# Fitting a minibinder to the helical face of a DUF1440 protein

How does a small protein hold on to a surface that is part oily and part polar? On this DUF1440 domain-containing protein from Corallococcus, aromatic and aliphatic side chains lie among amides and charges of both signs. A binder must cover the first group while replacing the hydrogen bonds that the second would otherwise make with water.

Target sequence: MIRWNRSLPFARPERGALLKDILIGAVGGALGTFAMNQAQALMAKLGESKQQDASPQQEPATEKAARKLAEPVGVHLEGEQKKRAGNAVHWSYGTLWGAIHGAMHERVPLAGRLFGVGFGLGLFLFGDELAVPVLGLAPPPQKVPVKTHLSALAAHLVYGTAAEGTYRVVRRALS

Starting binder, 67 residues: QHELAELKLREFLTNFDIMELKGAISFMEANGLDSGPLKDFYEGQKKQLAKDQADLAKVQAQIAAAQ

Here is the predicted structure of the unmutated complex.
């Protein structure tokens, strides 16, 4: 039997509670980004030959995004400054999605599903496999090796689970 | 004056990178992640921090000279 009870509205968080949830989510996203970085470093050490994070002819998506954001204002990012800007994009992206996740967590069913696996998988699919290629920041997914997709998926699952775990711990501590 | 704005952007990006590296290094040291399978990554972060700090000093001198 499928039941949808009209008398059970979504929880209506107070305005201050929404801001609190956003901030907790942002902390979760930052720590998720850190965990993702560690997982990527570990995967590179344990499972890969001595290959670059990307091929010599392939610019990381975060560095390409930084370069494209700077072009309209006449700034040409190269070398170390391009790397630093790409790193800033990377952390901003992870923190922003963590904030979004926090805003949704108490208000959208399934937002914390599977201890953050759902969040990580959703971000991987809609971010890396759809939005990033559509924006011209990476090749079409069908031209990317399966191993690269699996590594990216694993990294996003680490991100999602770390972000969810952080969110739950911090929210409990502040309740 | 275009040069000053670009120097200030370089300063901002370098400071951001320094802040992140300091946080990551401190966390790894506090949790024993500076040894074991992540040791090479930790040492790489320390090298990058030293490079960023030297670059920041250079950029700040260039900003002072341009004002």
């Amino acid at each position: 039997m499928i039941r949808w009870n009209r008398s059970l509205p979504f929880a209506r968080p107070e305005r201050g509670a929404l801001l609190k949830d956003i901030l907790i989510g942002a902390v979760g996203g930052a720590l998720g980004t850190f965990a993702m970085n560690q997982a990527q470093a570990l995967m590179a050490k344990l499972g890969e030959s001595k290959q670059q994070d990307a091929s010599p002819q392939q610019e990381p998506a975060t560095e390409k995004a930084a370069r494209k954001l700077a072009e309209p204002v006449g700034v040409h990012l190269e070398g170390e400054q391009k790397k630093r800007a790409g790193n800033a994009v990377h952390w901003s992206y992870g923190t922003l999605w963590g904030a979004i996740h926090g805003a949704m967590h108490e208000r959208v069913p399934l937002a914390g599903r599977l201890f953050g696996v759902g969040f990580g998988l959703g971000l991987f699919l809609f971010g890396d496999e759809l939005a990033v290629p559509v924006l011209g920041l990476a090749p079409p997914p069908q031209k990317v090796p399966v191993k690269t997709h699996l590594s990216a998926l694993a990294a996003h699952l680490v991100y999602g689970t770390a972000a969810e775990g952080t969110y739950r711990v911090v929210r409990r501590a502040l309740s | 004056q275009h040069e000053l704005a670009e120097l200030k952007l370089r300063e901002f990006l370098t400071n951001f990178d320094i802040m992140e590296l300091k946080g990551a290094i401190s966390f790894m040291e506090a949790n024993g992640l500076d040894s074991g399978p992540l040791k090479d990554f930790y040492e790489g972060q320390k090298k990058q921090l030293a490079k960023d700090q030297a670059d920041l000093a250079k950029v700040q001198a260039q900003i002072a000279a341009a004002q």

All structures and binding outcomes here are computer predictions, with nothing measured in the lab.

The binder presents two helices to the target. Each mutant is made from the incumbent, the best design so far, and its mutations carry forward only if it displaces that design.

## The first helix and the start of the second

Q: What happens when the binder's His2 goes to Ser and its Phe16 to Met?

A: The modelled interface improves, and this mutant becomes the incumbent. Position 2 makes no lasting contact as either residue, while Met16 lies against the target's Ala88 and Trp91, as Phe did. Nearby, binder Leu13 and Thr14 gain contacts with target Arg84, and Glu20 with target Phe34, though Leu9, Asp17 and Phe27 each give up an interaction. Flexible Met may let the helix settle differently, but the mutations arrive together, so neither earns the credit alone.

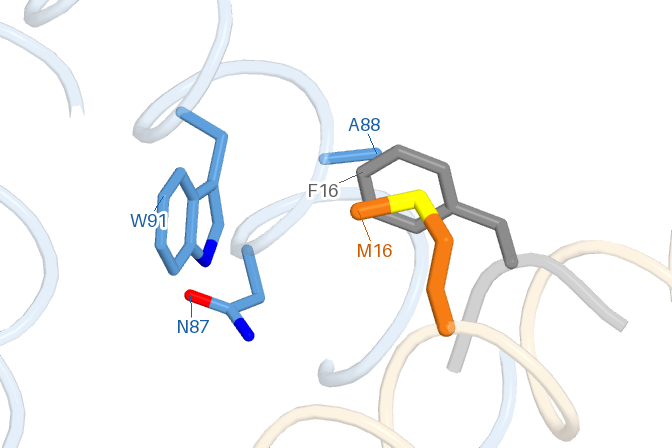
Phe16 to Met beside target Asn87, Ala88 and Trp91, with the old side chain gray, the new one orange and target residues blue. These views use one predicted model apiece and draw its polar contacts as dashes; some don't hold up in repeat predictions, and the text doesn't count them.

Q: What does binder Asp40 to Glu do?

A: The modelled interface is essentially unchanged. In the incumbent, this residue near the start of the second helix only grazes the target's Lys45. Glu keeps the charge and adds reach, yet comes into no firmer contact.

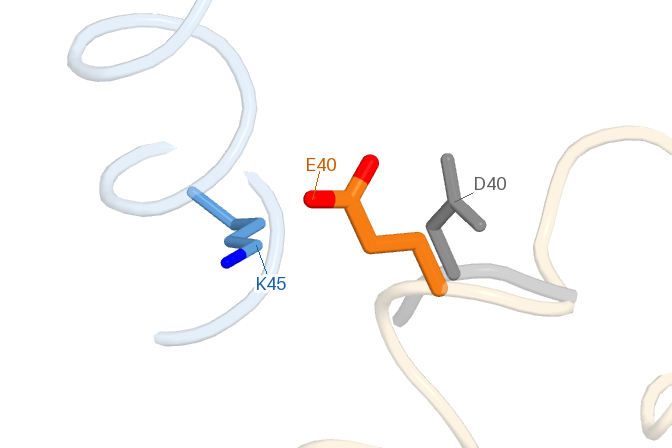
Asp40 to Glu, shown with target Lys45.

Q: How does the binder fare with Asp17 to Glu and Glu20 to Val?

A: The modelled interface deteriorates sharply, and the mutant cannot be placed with confidence. In the incumbent, Asp17 rests against target Arg84. Glu20 lies against the target's Phe34, Asn37 and Trp91 and hydrogen-bonds to Asn37, Gln38, Asn87 and Trp91. Val can make no side-chain hydrogen bonds, so it is the likelier cause, although this pair cannot establish that.

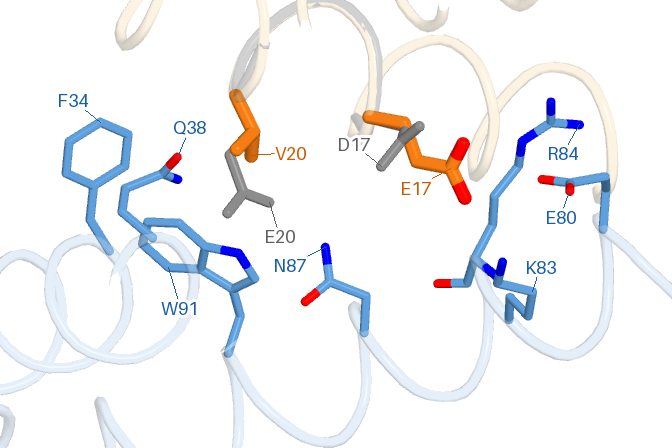
Asp17 to Glu and Glu20 to Val, laid onto the incumbent's pose among target Phe34, Gln38, Glu80, Lys83, Arg84, Asn87 and Trp91.

## Around the target's Glu80 and Arg84

Q: What follows from binder Asp55 to Thr?

A: A large deterioration of the modelled interface. Asp55, on the second helix, forms a salt bridge with target Arg84, which the uncharged Thr hardly reaches. Binder Thr14 also loses its hydrogen bond to that arginine, and Lys51 leaves target Glu80. Binder Asp17 picks up a salt bridge to Arg84, but apparently cannot stand in for the acid at 55.

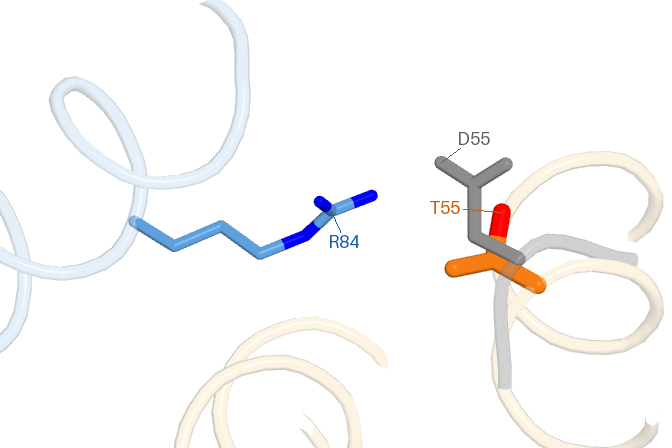
Asp55 to Thr next to target Arg84.

Q: And binder Arg10 to Leu together with Lys51 to Glu?

A: The modelled interface deteriorates severely, leaving no reliable pose. Arg10 had lain against target Gln81, and Lys51 against target Glu80, close to the like charge of Arg84. Glu51 might attract that arginine, but it could also repel Glu80 and the binder's own Asp52 and Asp55. With Leu10 present too, the cause stays open.

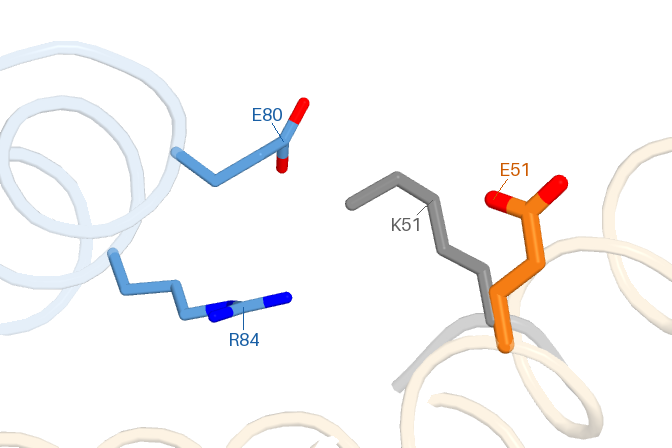
Lys51 to Glu, laid onto the incumbent's pose near target Glu80 and Arg84.

## Along the second helix and across to the first

Q: What is the effect of binder Gln48 to His?

A: The modelled interface holds about level. Both polar side chains merely brush target Glu80, so there seems little to lose at this position. A hydrogen bond from binder Gln45 to target Gln38 also disappears, without evident cost.

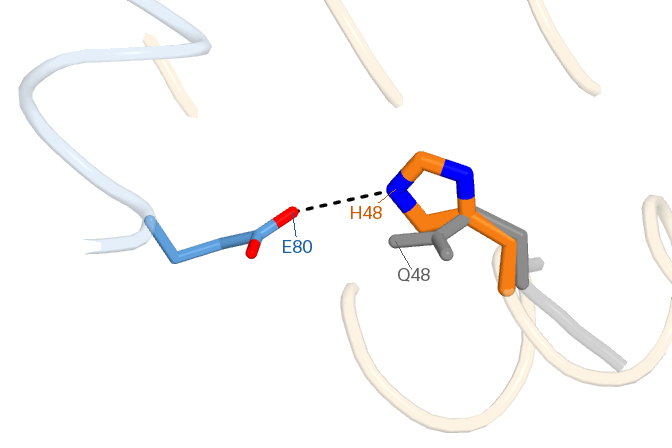
Gln48 to His beside target Glu80.

Q: What about binder Gln45 to Lys?

A: This improves the modelled interface, and Lys45 joins Ser2 and Met16 in the new incumbent. Like Gln, it hydrogen-bonds to target Gln38. A charged donor on a long, flexible chain may suit that amide's oxygen better, but the partner is the same, so the contacts alone do not explain the gain.

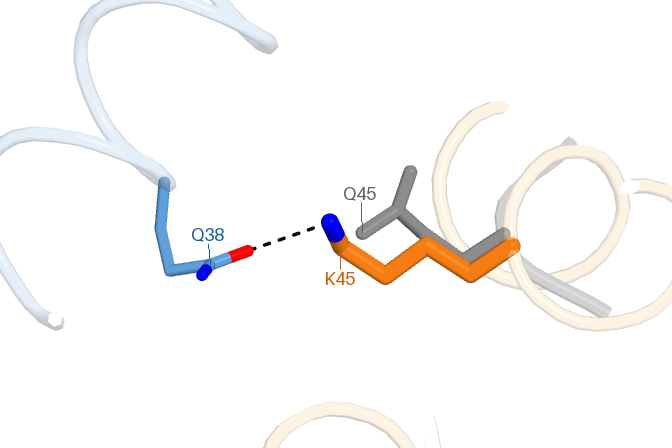
Gln45 to Lys with target Gln38.

Q: How does binder Arg10 to Lys compare with the incumbent?

A: The modelled interface barely shifts. Either side chain, long and positively charged, rests on target Gln81 from the first helix. Arginine's guanidinium group therefore seems to offer nothing here that lysine cannot supply.

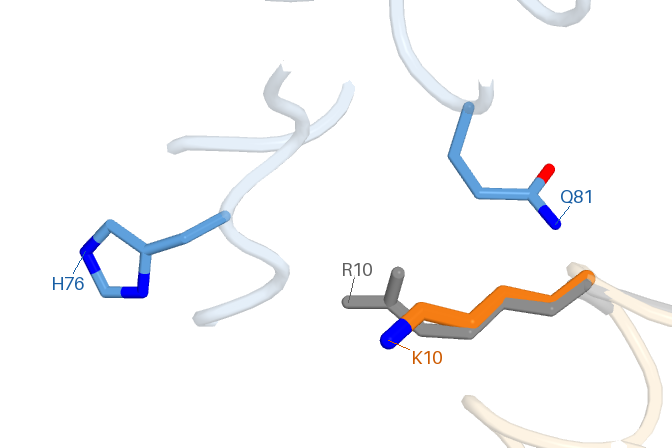
Arg10 to Lys near target His76 and Gln81.

Q: What comes of binder Phe41 to Met with Asp52 to Gly?

A: The modelled interface deteriorates markedly. Phe41 covers the target's Ala41, Leu42 and Lys45, and the slimmer Met keeps only Ala41 and Leu42. Gly52 gives up the salt bridge to target Arg84. Binder Asp17 now pairs with that arginine but sits near the like charge of target Glu80, which binder Lys51 no longer touches. Thinner packing, the lost charge and glycine's tendency to loosen a helix could each contribute.

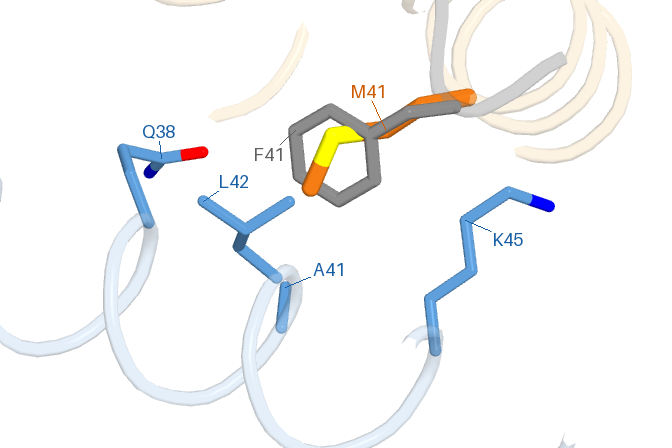
Phe41 to Met among target Gln38, Ala41, Leu42 and Lys45.

## The first helix, from the target's Val75 to its Trp91

Q: Where do binder Glu6 to His and Ala24 to Val lead?

A: To a steep deterioration in the modelled interface. His6 still touches Val75 in a target loop. Val24 keeps alanine's contact with target Phe34 and also reaches Gln38, while binder Lys51 loses target Glu80. A branched side chain may crowd this spot next to binder Glu20, and Val suits helices less well than Ala, but His6 cannot be excluded as the cause.

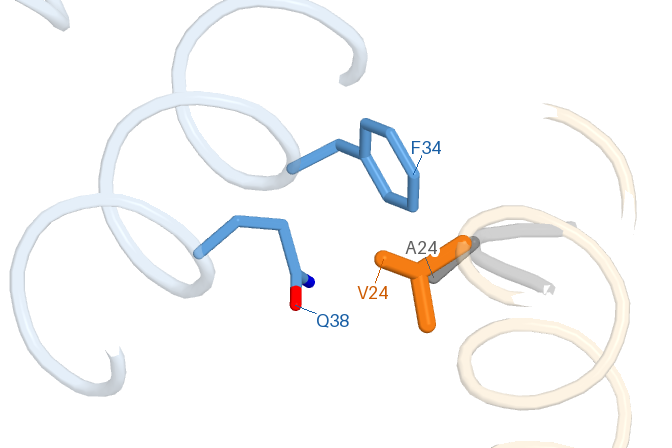
Ala24 to Val against target Phe34 and Gln38.

Q: What if binder Glu6 goes to Gln and Met16 returns to Phe?

A: The modelled interface stays much as it was. Gln6 keeps the contact with target Val75, suggesting that the charge is dispensable. Phe16 touches target Trp91 but not Ala88, and binder Glu20 no longer presses against target Asn37. Since Phe does about as well in this setting, the earlier gain should not be pinned firmly on Met16.

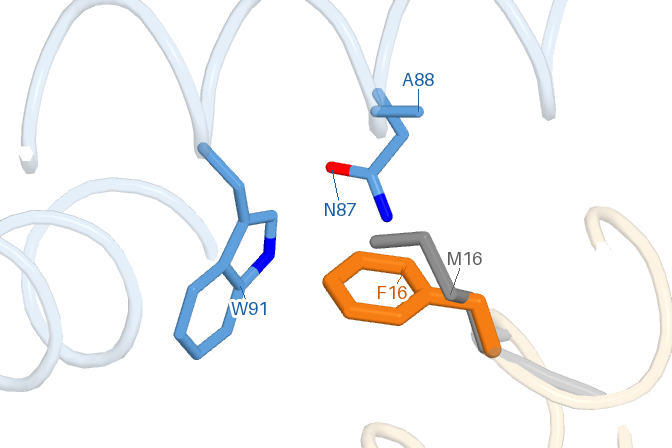
Met16 to Phe beside target Asn87, Ala88 and Trp91.

Q: What does binder Glu20 to Thr do on its own?

A: It makes the modelled interface deteriorate drastically, with no dependable pose. Thr is polar, but short and uncharged. Its hydroxyl presumably cannot reach across the target's Asn37, Gln38, Asn87 and Trp91 as the carboxylate of Glu does.

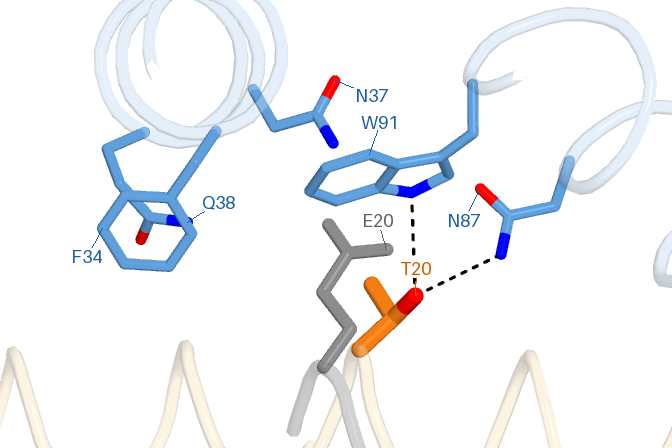
Glu20 to Thr among target Phe34, Asn37, Gln38, Asn87 and Trp91.

Q: And binder Glu20 to Lys?

A: Again the modelled interface deteriorates heavily, and the binder's placement is uncertain. Lys has the length, but its amine donates hydrogen bonds where a carboxylate accepts them. The ring NH of target Trp91 and the surrounding amide NH groups probably need an acceptor, so reach alone is not enough.

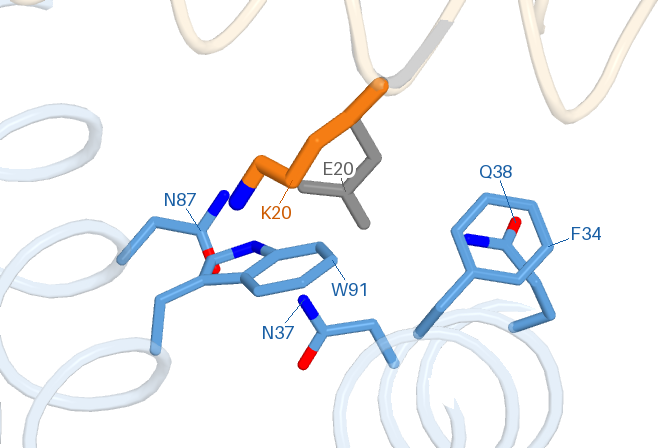
Glu20 to Lys, laid onto the incumbent's pose with target Phe34, Asn37, Gln38, Asn87 and Trp91.

## The flanks of the target's Arg84

Q: How do binder Thr14 to Leu and Asp17 to Met turn out?

A: The modelled interface deteriorates greatly, and no trustworthy pose emerges. Both original residues lie against target Arg84 from the first helix. Larger, nonpolar replacements may crowd the arginine or leave its charge poorly compensated, though their effects cannot be separated.

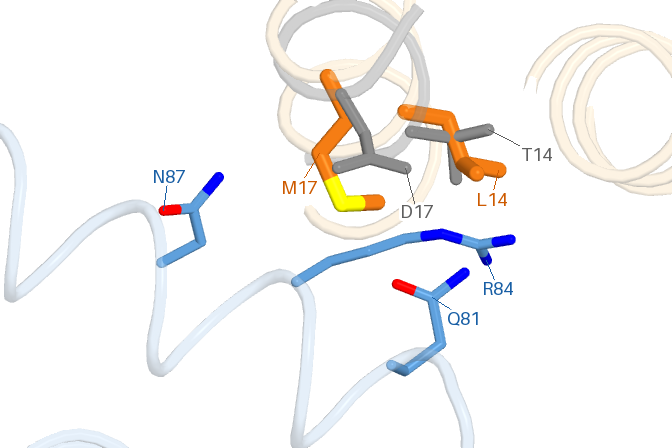
Thr14 to Leu and Asp17 to Met, laid onto the incumbent's pose near target Gln81, Arg84 and Asn87.

Q: What results from binder Asp40 to Trp and Asp52 to Trp?

A: There is little net change in the modelled interface. Trp40 spreads over the target's Leu42, Lys45 and Leu46, while Trp52 trades a salt bridge for packing against target Arg84. Binder Asp17 gains a salt bridge to that arginine and a hydrogen bond to target Asn87. Against this, binder Glu20 loses its packing on target Asn37 and its bond to Gln38, and Lys51 leaves target Glu80. Gains and losses may cancel, but an acid at 52 is evidently not essential in this setting.

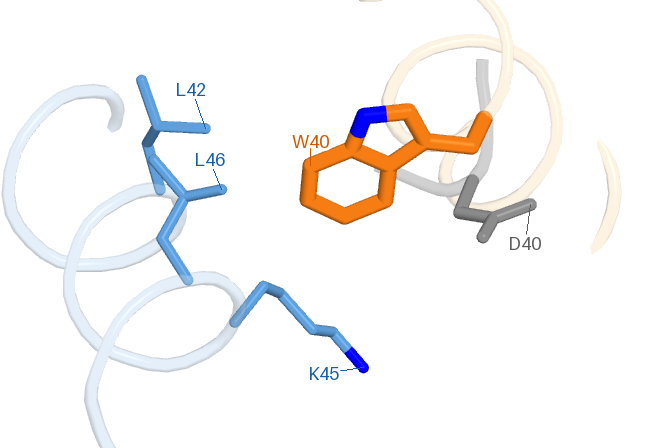
Asp40 to Trp beside target Leu42, Lys45 and Leu46.

## Binder positions 20 and 10

Q: What happens with binder Glu20 to Val alone?

A: The modelled interface deteriorates sharply, and the pose is unresolved. Val offers a nonpolar surface that might suit target Phe34 and Trp91, but nothing for the surrounding hydrogen-bond donors. This mutation could by itself account for the earlier result with Asp17 to Glu, whose own effect remains unknown.

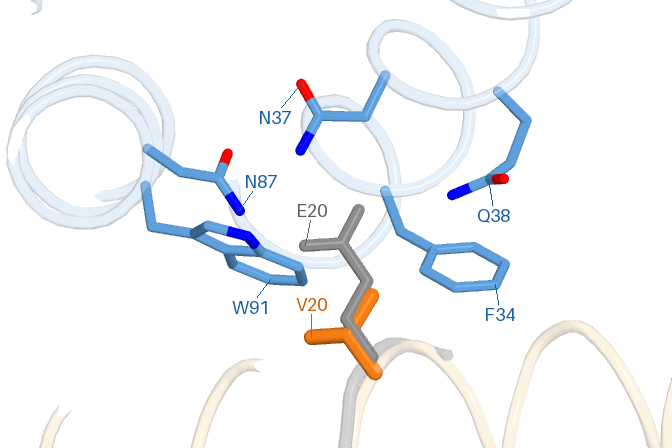
Glu20 to Val, laid onto the incumbent's pose amid target Phe34, Asn37, Gln38, Asn87 and Trp91.

Q: What happens with binder Arg10 to Tyr?

A: The modelled interface improves, so Tyr10 is carried forward. It lies against target Gln81, as Arg and Lys did. A flat, less flexible ring may cover the glutamine more effectively, although no new contact appears to confirm that explanation.

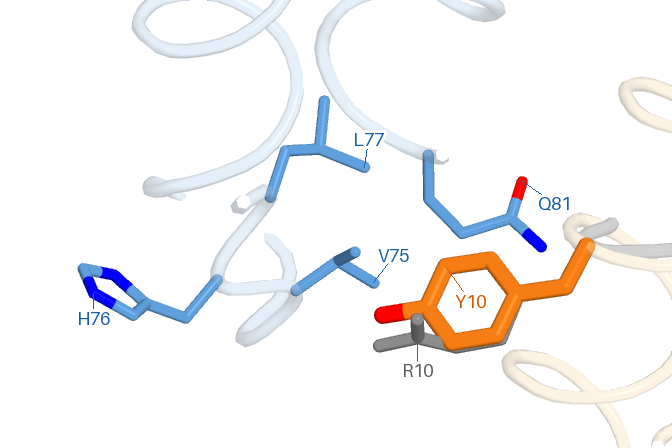
Arg10 to Tyr with target Val75, His76, Leu77 and Gln81.

## The interface as a whole

The best design overall carries His2 to Ser, Arg10 to Tyr, Phe16 to Met and Gln45 to Lys. Its modelled interface is far better than that of the starting binder and is predicted with confidence.

Final sequence: QSELAELKLYEFLTNMDIMELKGAISFMEANGLDSGPLKDFYEGKKKQLAKDQADLAKVQAQIAAAQ

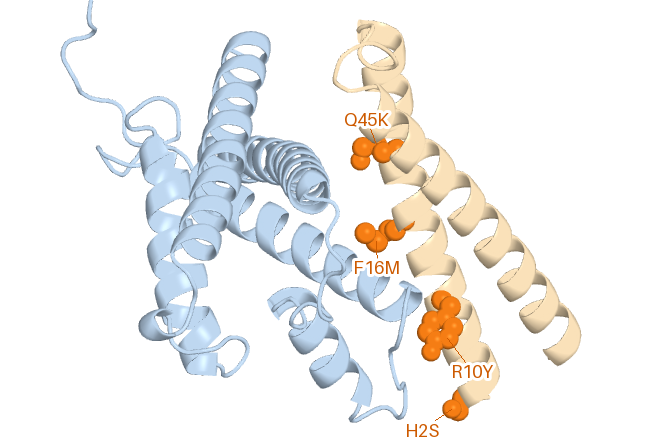
The whole final complex, with the target pale blue, the binder pale orange and side chains that differ from the start as orange spheres.

The predictions favor, above all, two acids on the binder. Glu20 supplies a long hydrogen-bond acceptor among the target's Asn37, Gln38, Asn87 and Trp91, and Asp55 pairs with target Arg84. They also favor Tyr at binder position 10 against target Gln81, and Lys at 45 as a partner for target Gln38. Position 16 works with a sizeable hydrophobic residue, Met or Phe, against target Trp91, while 40 and 48 leave room for variation.

The binder's Thr14, Asp17, Ala24, Phe41 and Lys51 are prudent to keep, though the evidence comes only from paired mutations. The same caution applies to His at 6 and Gly at 52, each seen only in a pair that fares poorly. What the predictions most clearly advise against is a short, nonpolar or positive side chain at binder position 20, or trading the acid at 55 for a neutral residue such as Thr.